Researcher: A protein surface that mixes charged side chains, oily ones and exposed backbone asks a binder to bury hydrophobic area while replacing the hydrogen bonds that water provided. Our nanobody faces that problem on the putative catalytic core domain of a MazG NTP pyrophosphohydrolase from Pseudomonadota.

The target sequence is MNREQYLLVCLAEECAEVAQRVSKALRFGLDEIQPGQKLTNSQRITQELNDLAAVAEMLIADKSIDGLQRGAVDAKKAKVKAFMAYSVQCGTLTPESK

The starting nanobody is QVQLQESGGGLVQAGGSLRLSCAASGRTSDIGNMGWYRQAPGKERELVATISYRRNTYYADSVRGRFTIARDNAKNTVYLQMNSLNPEDTAVYYCNAEKLVLFPSPEDQYWGQGTQVTVSS

Backbone model:
Amino acid sequence: MNREQYLLVCLAEECAEVAQRVSKALRFGLDEIQPGQKLTNSQRITQELNDLAAVAEMLIADKSIDGLQRGAVDAKKAKVKAFMAYSVQCGTLTPESK
Amino acid sequence: QVQLQESGGGLVQAGGSLRLSCAASGRTSDIGNMGWYRQAPGKERELVATISYRRNTYYADSVRGRFTIARDNAKNTVYLQMNSLNPEDTAVYYCNAEKLVLFPSPEDQYWGQGTQVTVSS
């Protein structure tokens, strides 16, 4: 395994850790602190995102992958908002209440 | 630091084509993404197309299928081929470059001075 492959494994691991922490936040709440721990699930999601970003930055510095495209990120935000409206229509997302 | 020089704008009839070019100079090793934005009178500047160093492309829905972005990394030049032009494409087109970082902020943006594209009916 070379450096690039090693960093790609690290990236995949960090993606999985983000997903795991999000799952715990949905099961137990963003503000929950597990017994014997010091951070909320919200804080731990950010911690995992920092780890993901660090590995991504190493890959970008090596020129193995590109940096993010700001225009594409902004466009995705707009699409997410549109799908949220559709999910409310479908009854799977609770609309904002008074 | 990074200078962007646009060319290829002008007046064209509806249904016609134009090809915009933008050459980067200066600290070109700092450049990651390149692209094109446009601004029509009385409207906000909007993304037209963007292309990464490894040629991942993204297009605004309004131009998808009609415009093609390409880049020549050896020349630090980005191109926009605009086909099937209509009067709604009339705008000032700005070349854009983004610093090679994970997520470029507004401070990591470089802009050209713009080139006018006018599509007559």

Modeller: Every structure and effect here is a computed prediction, unconfirmed by experiment. Numbering runs sequentially along each chain, not by an antibody scheme. Each step mutates the incumbent, the best binder so far. That begins as the starting nanobody, which has no reliable placement on the target.

Researcher: With I51K/Y58K, does the binder become less sticky?

Modeller: Yes, it is predicted to be less sticky. Two largely hydrophobic CDR2 side chains become positively charged, but neither version docks convincingly, so contacts cannot explain the drop.

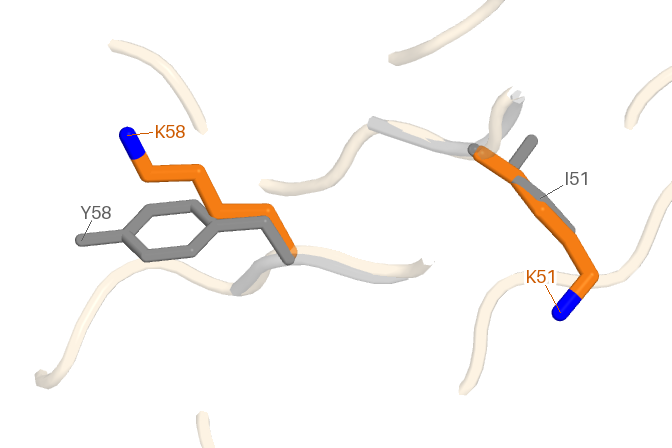
Y58K and I51K, with the old binder laid onto the new pose, old side chains gray and new ones orange; target residues, blue in close-ups, are too distant to draw here. The close-ups each come from a single predicted structure, whose polar contacts are dashed; only those that persist from model to model count as bonds in the text.

Researcher: Should Y58M/L102V/F103K be avoided?

Modeller: Yes, predicted binding drops. CDR2 and CDR3 each lose an aromatic ring, and the binder's Leu102 is shortened. Less hydrophobic surface might matter, but the pose remains uncertain.

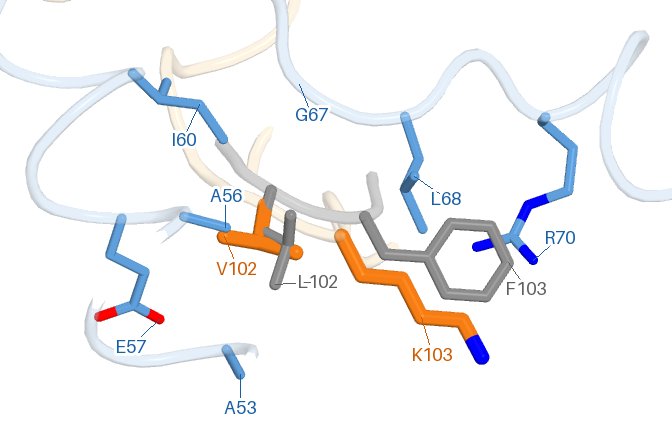
L102V and F103K, with target residues including Glu57, Ile60, Leu68 and Arg70.

Researcher: Does the T50S/L102R variant hold on more tightly?

Modeller: Seemingly not; its modelled grip loosens. CDR2 gives up a methyl group and CDR3 trades an oily side chain for a charged one, with no dependable contacts to interpret.

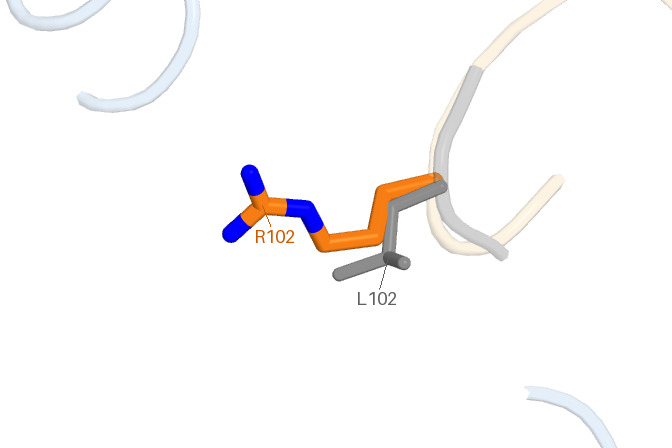
L102R, with the old binder laid onto the new pose and no target residue near enough to draw.

Researcher: Does T50V/I51P strengthen binding?

Modeller: No, computed binding gets weaker. Valine removes a hydroxyl and proline a backbone hydrogen-bond donor, which could disturb the strand entering CDR2. Without a trustworthy complex, that is conjecture.

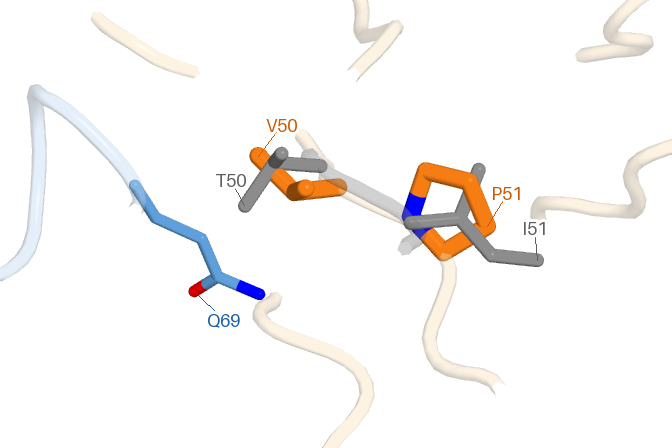
T50V and I51P with target Gln69, the old binder laid onto the new pose.

Researcher: Does N33D/P106D favour or disfavour binding?

Modeller: It is predicted to disfavour binding. CDR1 and CDR3 each gain a negative charge, and the binder still finds no clear position.

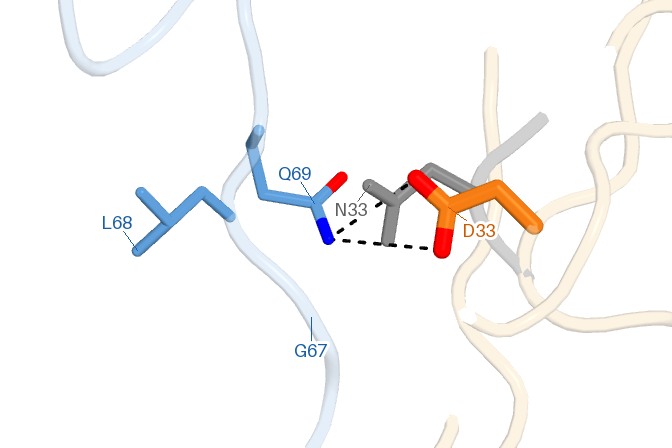
N33D with target Gly67, Leu68 and Gln69.

Researcher: Is the N33K/P104D variant less sticky?

Modeller: Yes, the prediction is less sticky. Both charges have now fared poorly at binder position 33, though each came with the loss of a CDR3 proline. The docking is too uncertain to assign a cause.

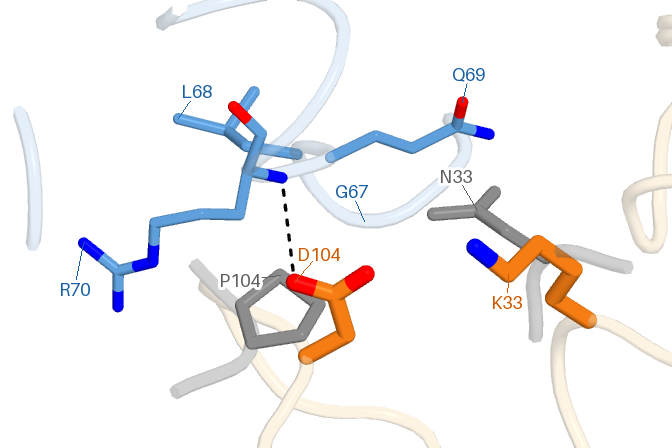
N33K and P104D with target Gly67, Leu68, Gln69 and Arg70.

Researcher: Should we avoid N56Y/F103G?

Modeller: Yes, modelled binding drops. CDR2 gains a ring, while CDR3 loses one to flexible glycine. Again, no credible interface explains the result.

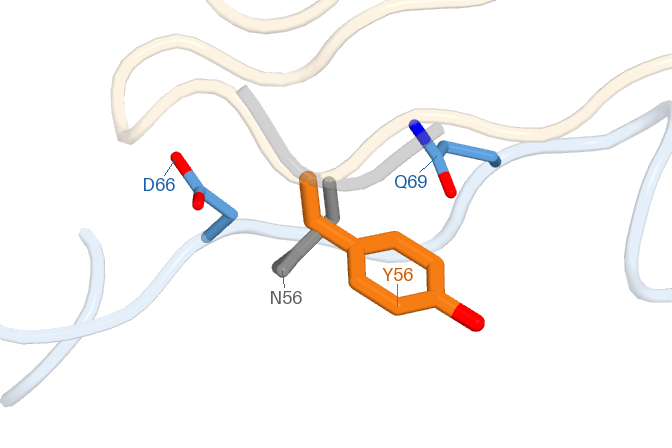
N56Y with target Asp66 and Gln69.

Researcher: Does I51K/S52K/R54W hold the target more tightly?

Modeller: Seemingly not; the predicted grip loosens. CDR2 takes on two lysines and a bulky tryptophan without settling on the target. The starting nanobody remains the incumbent.

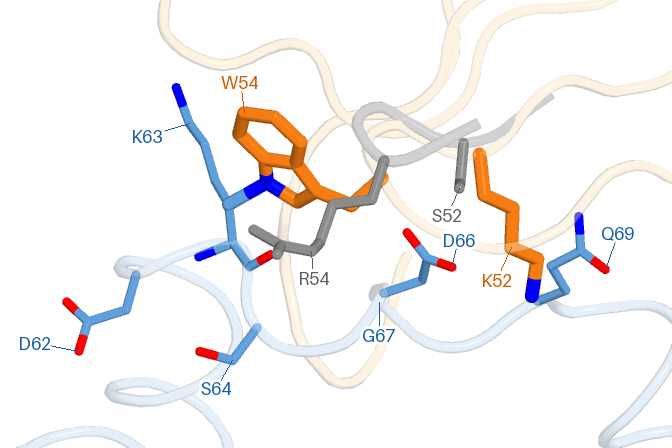
R54W and S52K with target residues including Lys63, Ser64 and Asp66, the old binder laid onto the new pose.

Researcher: Does R54K/L100Y strengthen binding?

Modeller: Yes, it greatly strengthens predicted binding and becomes the incumbent. A defined pose now appears. The binder's Lys54, in CDR2, lies along the target's Ser64, Ile65 and Asp66, hydrogen-bonding to the backbone of Lys63 and, through its own backbone, to Asp66.

The binder's Tyr100, in CDR3, rests against target Ile60, Lys63 and Asp66, with hydrogen bonds to Asp66 and the backbone of Ile65. Tyrosine offers both a broad ring and a hydroxyl, plausibly suiting this junction of helix and loop better than leucine. The mutations arrive together, however, so neither can claim the gain alone.

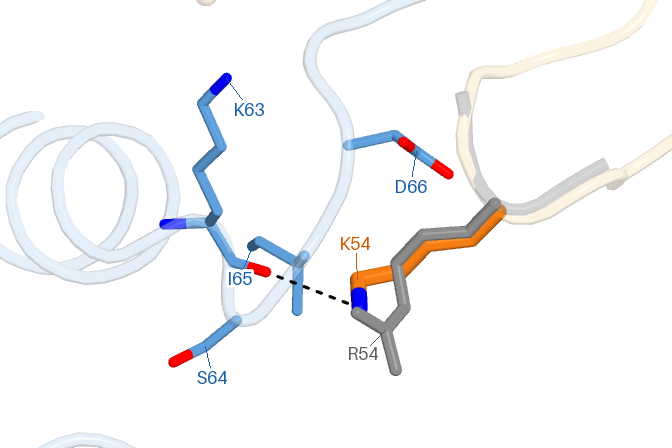
R54K with target Lys63, Ser64, Ile65 and Asp66.

Researcher: Comment on whether N33Y/S52A/Y100G favours binding.

Modeller: It strongly disfavours binding in the prediction. The binder's Gly100 only grazes target Ile60, losing tyrosine's hydrogen bonds and most of its packing. Ala52 cannot make serine's hydrogen bond to target Asp66. At binder position 33, asparagine bonded to the target's Leu68 backbone, whereas tyrosine bonds to that of Gly67. New contacts with target Lys63 apparently fail to compensate.

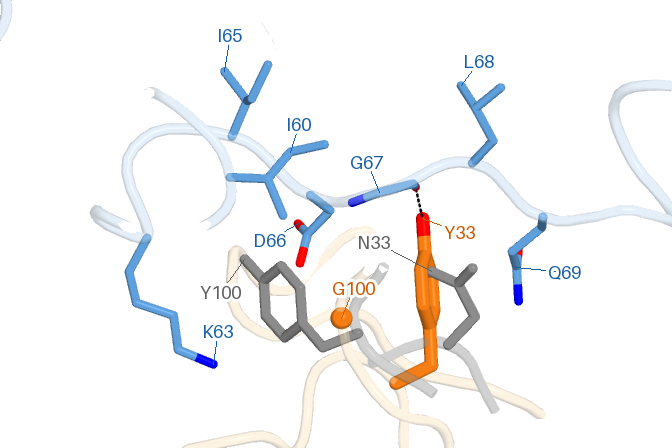
N33Y and Y100G with target residues including Ile60, Ile65, Asp66 and Leu68.

Researcher: Does E98K/Y100L make the binder less sticky?

Modeller: Yes, it is predicted to be far less sticky, and the pose becomes unreliable. The binder's Glu98 lay against target Arg70 and hydrogen-bonded to its backbone, so lysine there might be repelled. Leucine also removes the binder's Tyr100 ring and hydroxyl. Either mutation could be responsible, but keeping Lys54 is evidently not enough for this variant.

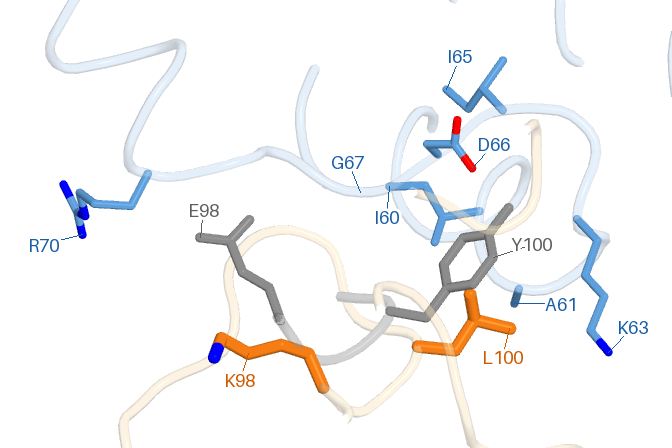
Y100L and E98K with target residues including Ile60, Asp66 and Arg70.

Researcher: Should I51Y/F103L be avoided?

Modeller: No, it boosts predicted binding and becomes the incumbent. The binder's Phe103 touched target Leu68, while Leu103 reaches both Leu68 and Arg70, perhaps because a branched side chain fits better there. Tyr51, like the isoleucine before it, only brushes target Gln69. The contacts point toward Leu103 without isolating it. The gain comes even though the binder's Tyr100 loses its hydrogen bond to target Asp66, and Ser52 its contact with Gln69.

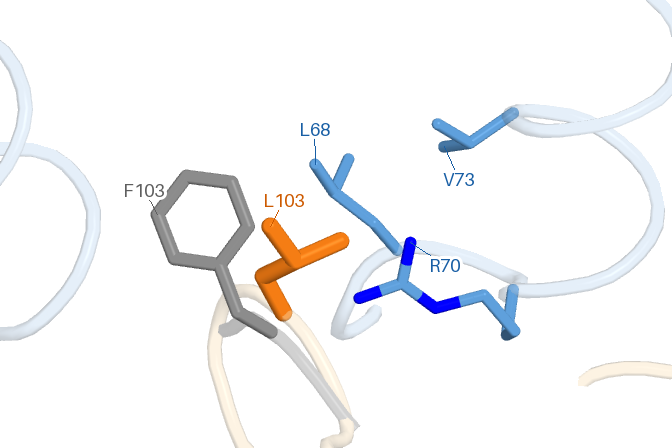
F103L with target Leu68, Arg70 and Val73.

Researcher: Does the N33F/K54R/Y100V variant hold on more tightly?

Modeller: Seemingly not; its modelled grip loosens sharply, and no convincing pose survives. All three replaced binder residues hydrogen-bonded to target backbone: Asn33 at Leu68, Lys54 at Lys63 and Tyr100 at Ile65. Phenylalanine and valine side chains cannot make such bonds, which may explain the collapse.

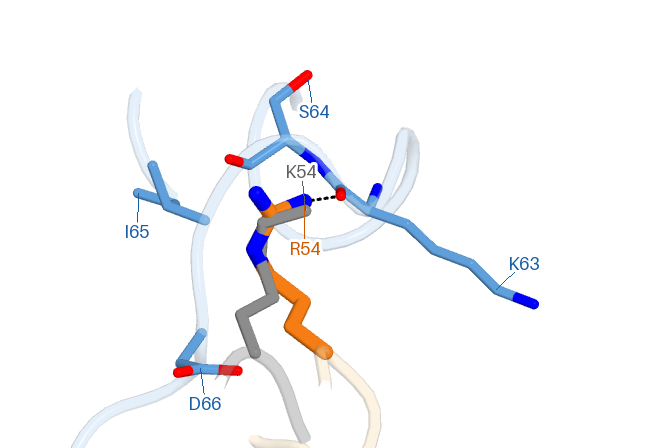
K54R with target Lys63, Ser64, Ile65 and Asp66.

Researcher: Does K54R/Y100I strengthen binding?

Modeller: No, computed binding gets much weaker, although a pose remains. The binder's Arg54 keeps lysine's contacts and adds a hydrogen bond to the target's Ser64 backbone. Ile100, however, hardly reaches target Ile60 and Lys63 and loses the bond to Ile65. Elsewhere, some hydrogen bonds form, but the binder's Tyr58 leaves target Ala72 and Ala75. I infer that losing Tyr100 is the larger problem, though it never changes alone.

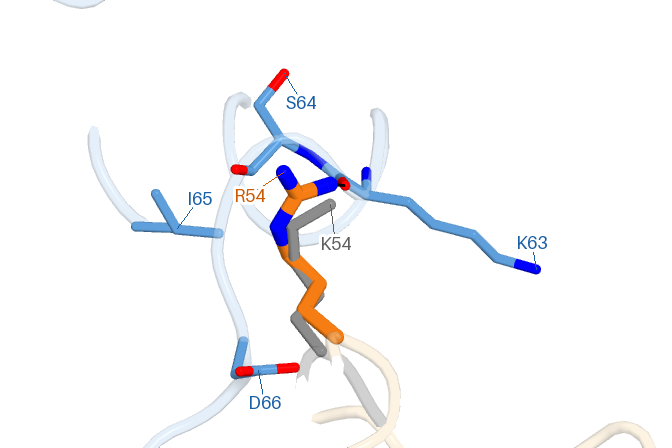
K54R alongside the target's Lys63, Ser64, Ile65 and Asp66.

Researcher: Does M34L/Y58F/S105G favour or disfavour binding?

Modeller: It favours predicted binding and becomes the incumbent. The binder's Phe58 covers target Ala72 and Ala75 as tyrosine did, suggesting that this nonpolar helix face needs no hydroxyl. Gly105 skims target Arg70, where serine made no lasting contact, and the binder's Pro104 now meets Leu68. Glycine may let CDR3 settle closer. Binder position 34, in CDR1, has no consistent target contact either way, and the credit cannot be divided.

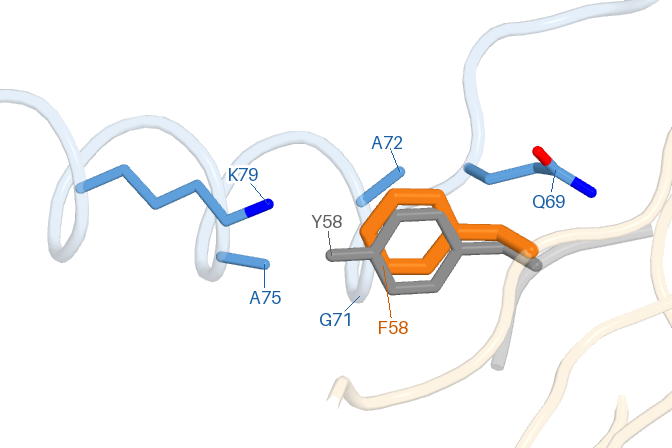
Y58F with target residues including Gly71, Ala72 and Ala75.

Researcher: With F58L/G105S, does the binder become less sticky?

Modeller: Yes, far less sticky in the prediction. The binder's Leu58 touches target Ala72 but misses Ala75, and Ser105 loses the light contact with Arg70. The binder's Asn56 also loses its backbone hydrogen bond to target Gln69, while new bonds from Thr50 and Val101 apparently do not compensate. Earlier incumbents tolerated Ser105, so I suspect the missing ring, without proof.

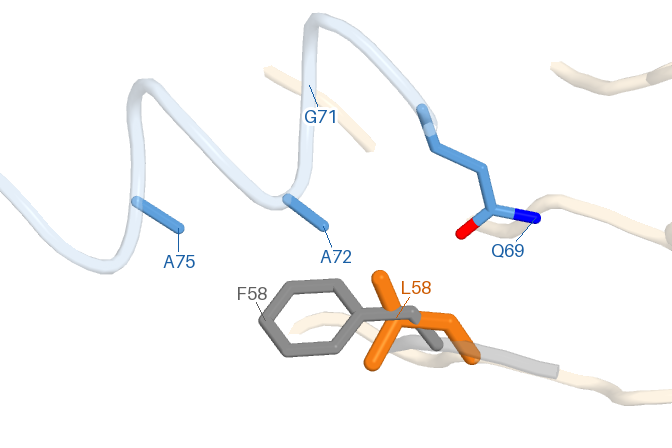
F58L with target Gln69, Gly71, Ala72 and Ala75.

Researcher: Which design comes out best overall?

Modeller: The one carrying M34L/I51Y/R54K/Y58F/L100Y/F103L/S105G. It is predicted to bind far better than the start, with moderate confidence in its interface.

Its sequence is QVQLQESGGGLVQAGGSLRLSCAASGRTSDIGNLGWYRQAPGKERELVATYSYKRNTFYADSVRGRFTIARDNAKNTVYLQMNSLNPEDTAVYYCNAEKYVLLPGPEDQYWGQGTQVTVSS

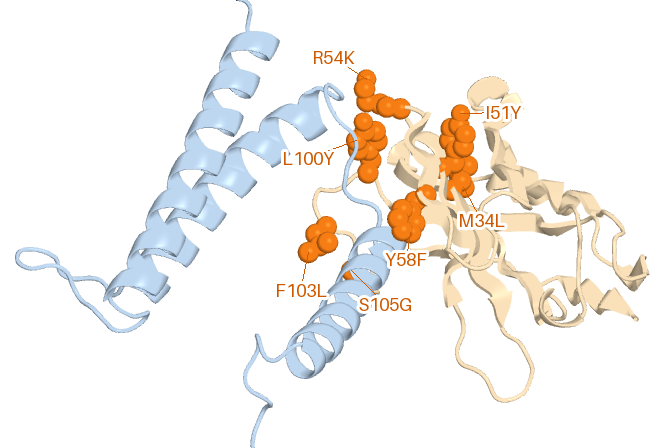
The final complex, with the target pale blue, the binder pale orange and side chains that differ from the start as orange spheres.

Researcher: What does this target want from a binder?

Modeller: The predictions favour hydrogen bonds along its loop from Lys63 to Gln69, flanked by hydrophobic packing on the helices. On the binder, that means tyrosine at 100, covering target Ile60 and bonding to the Ile65 backbone, and lysine at 54, although arginine makes similar contacts. Small polar residues suit the loop: the binder's Ser52 and Asn56 bond to target Asp66, and its Asn33 to the Leu68 backbone. Binder Glu98 pairs with target Arg70.

For packing, the binder's Leu102 meets target Ala53, Glu57, Ile60 and Leu68, and also joins Leu68 backbone to backbone. Binder Leu103 and Pro104 engage Leu68 and Arg70, with glycine favoured at 105, while an aromatic ring at 58 spans Ala72 and Ala75.

The predictions discourage glycine or aliphatic residues at binder position 100, losing the ring at 58, a positive charge at 98, and charged or bulky replacements for Asn33. Each of those warnings comes from combined mutations, so the role of any single position remains an inference.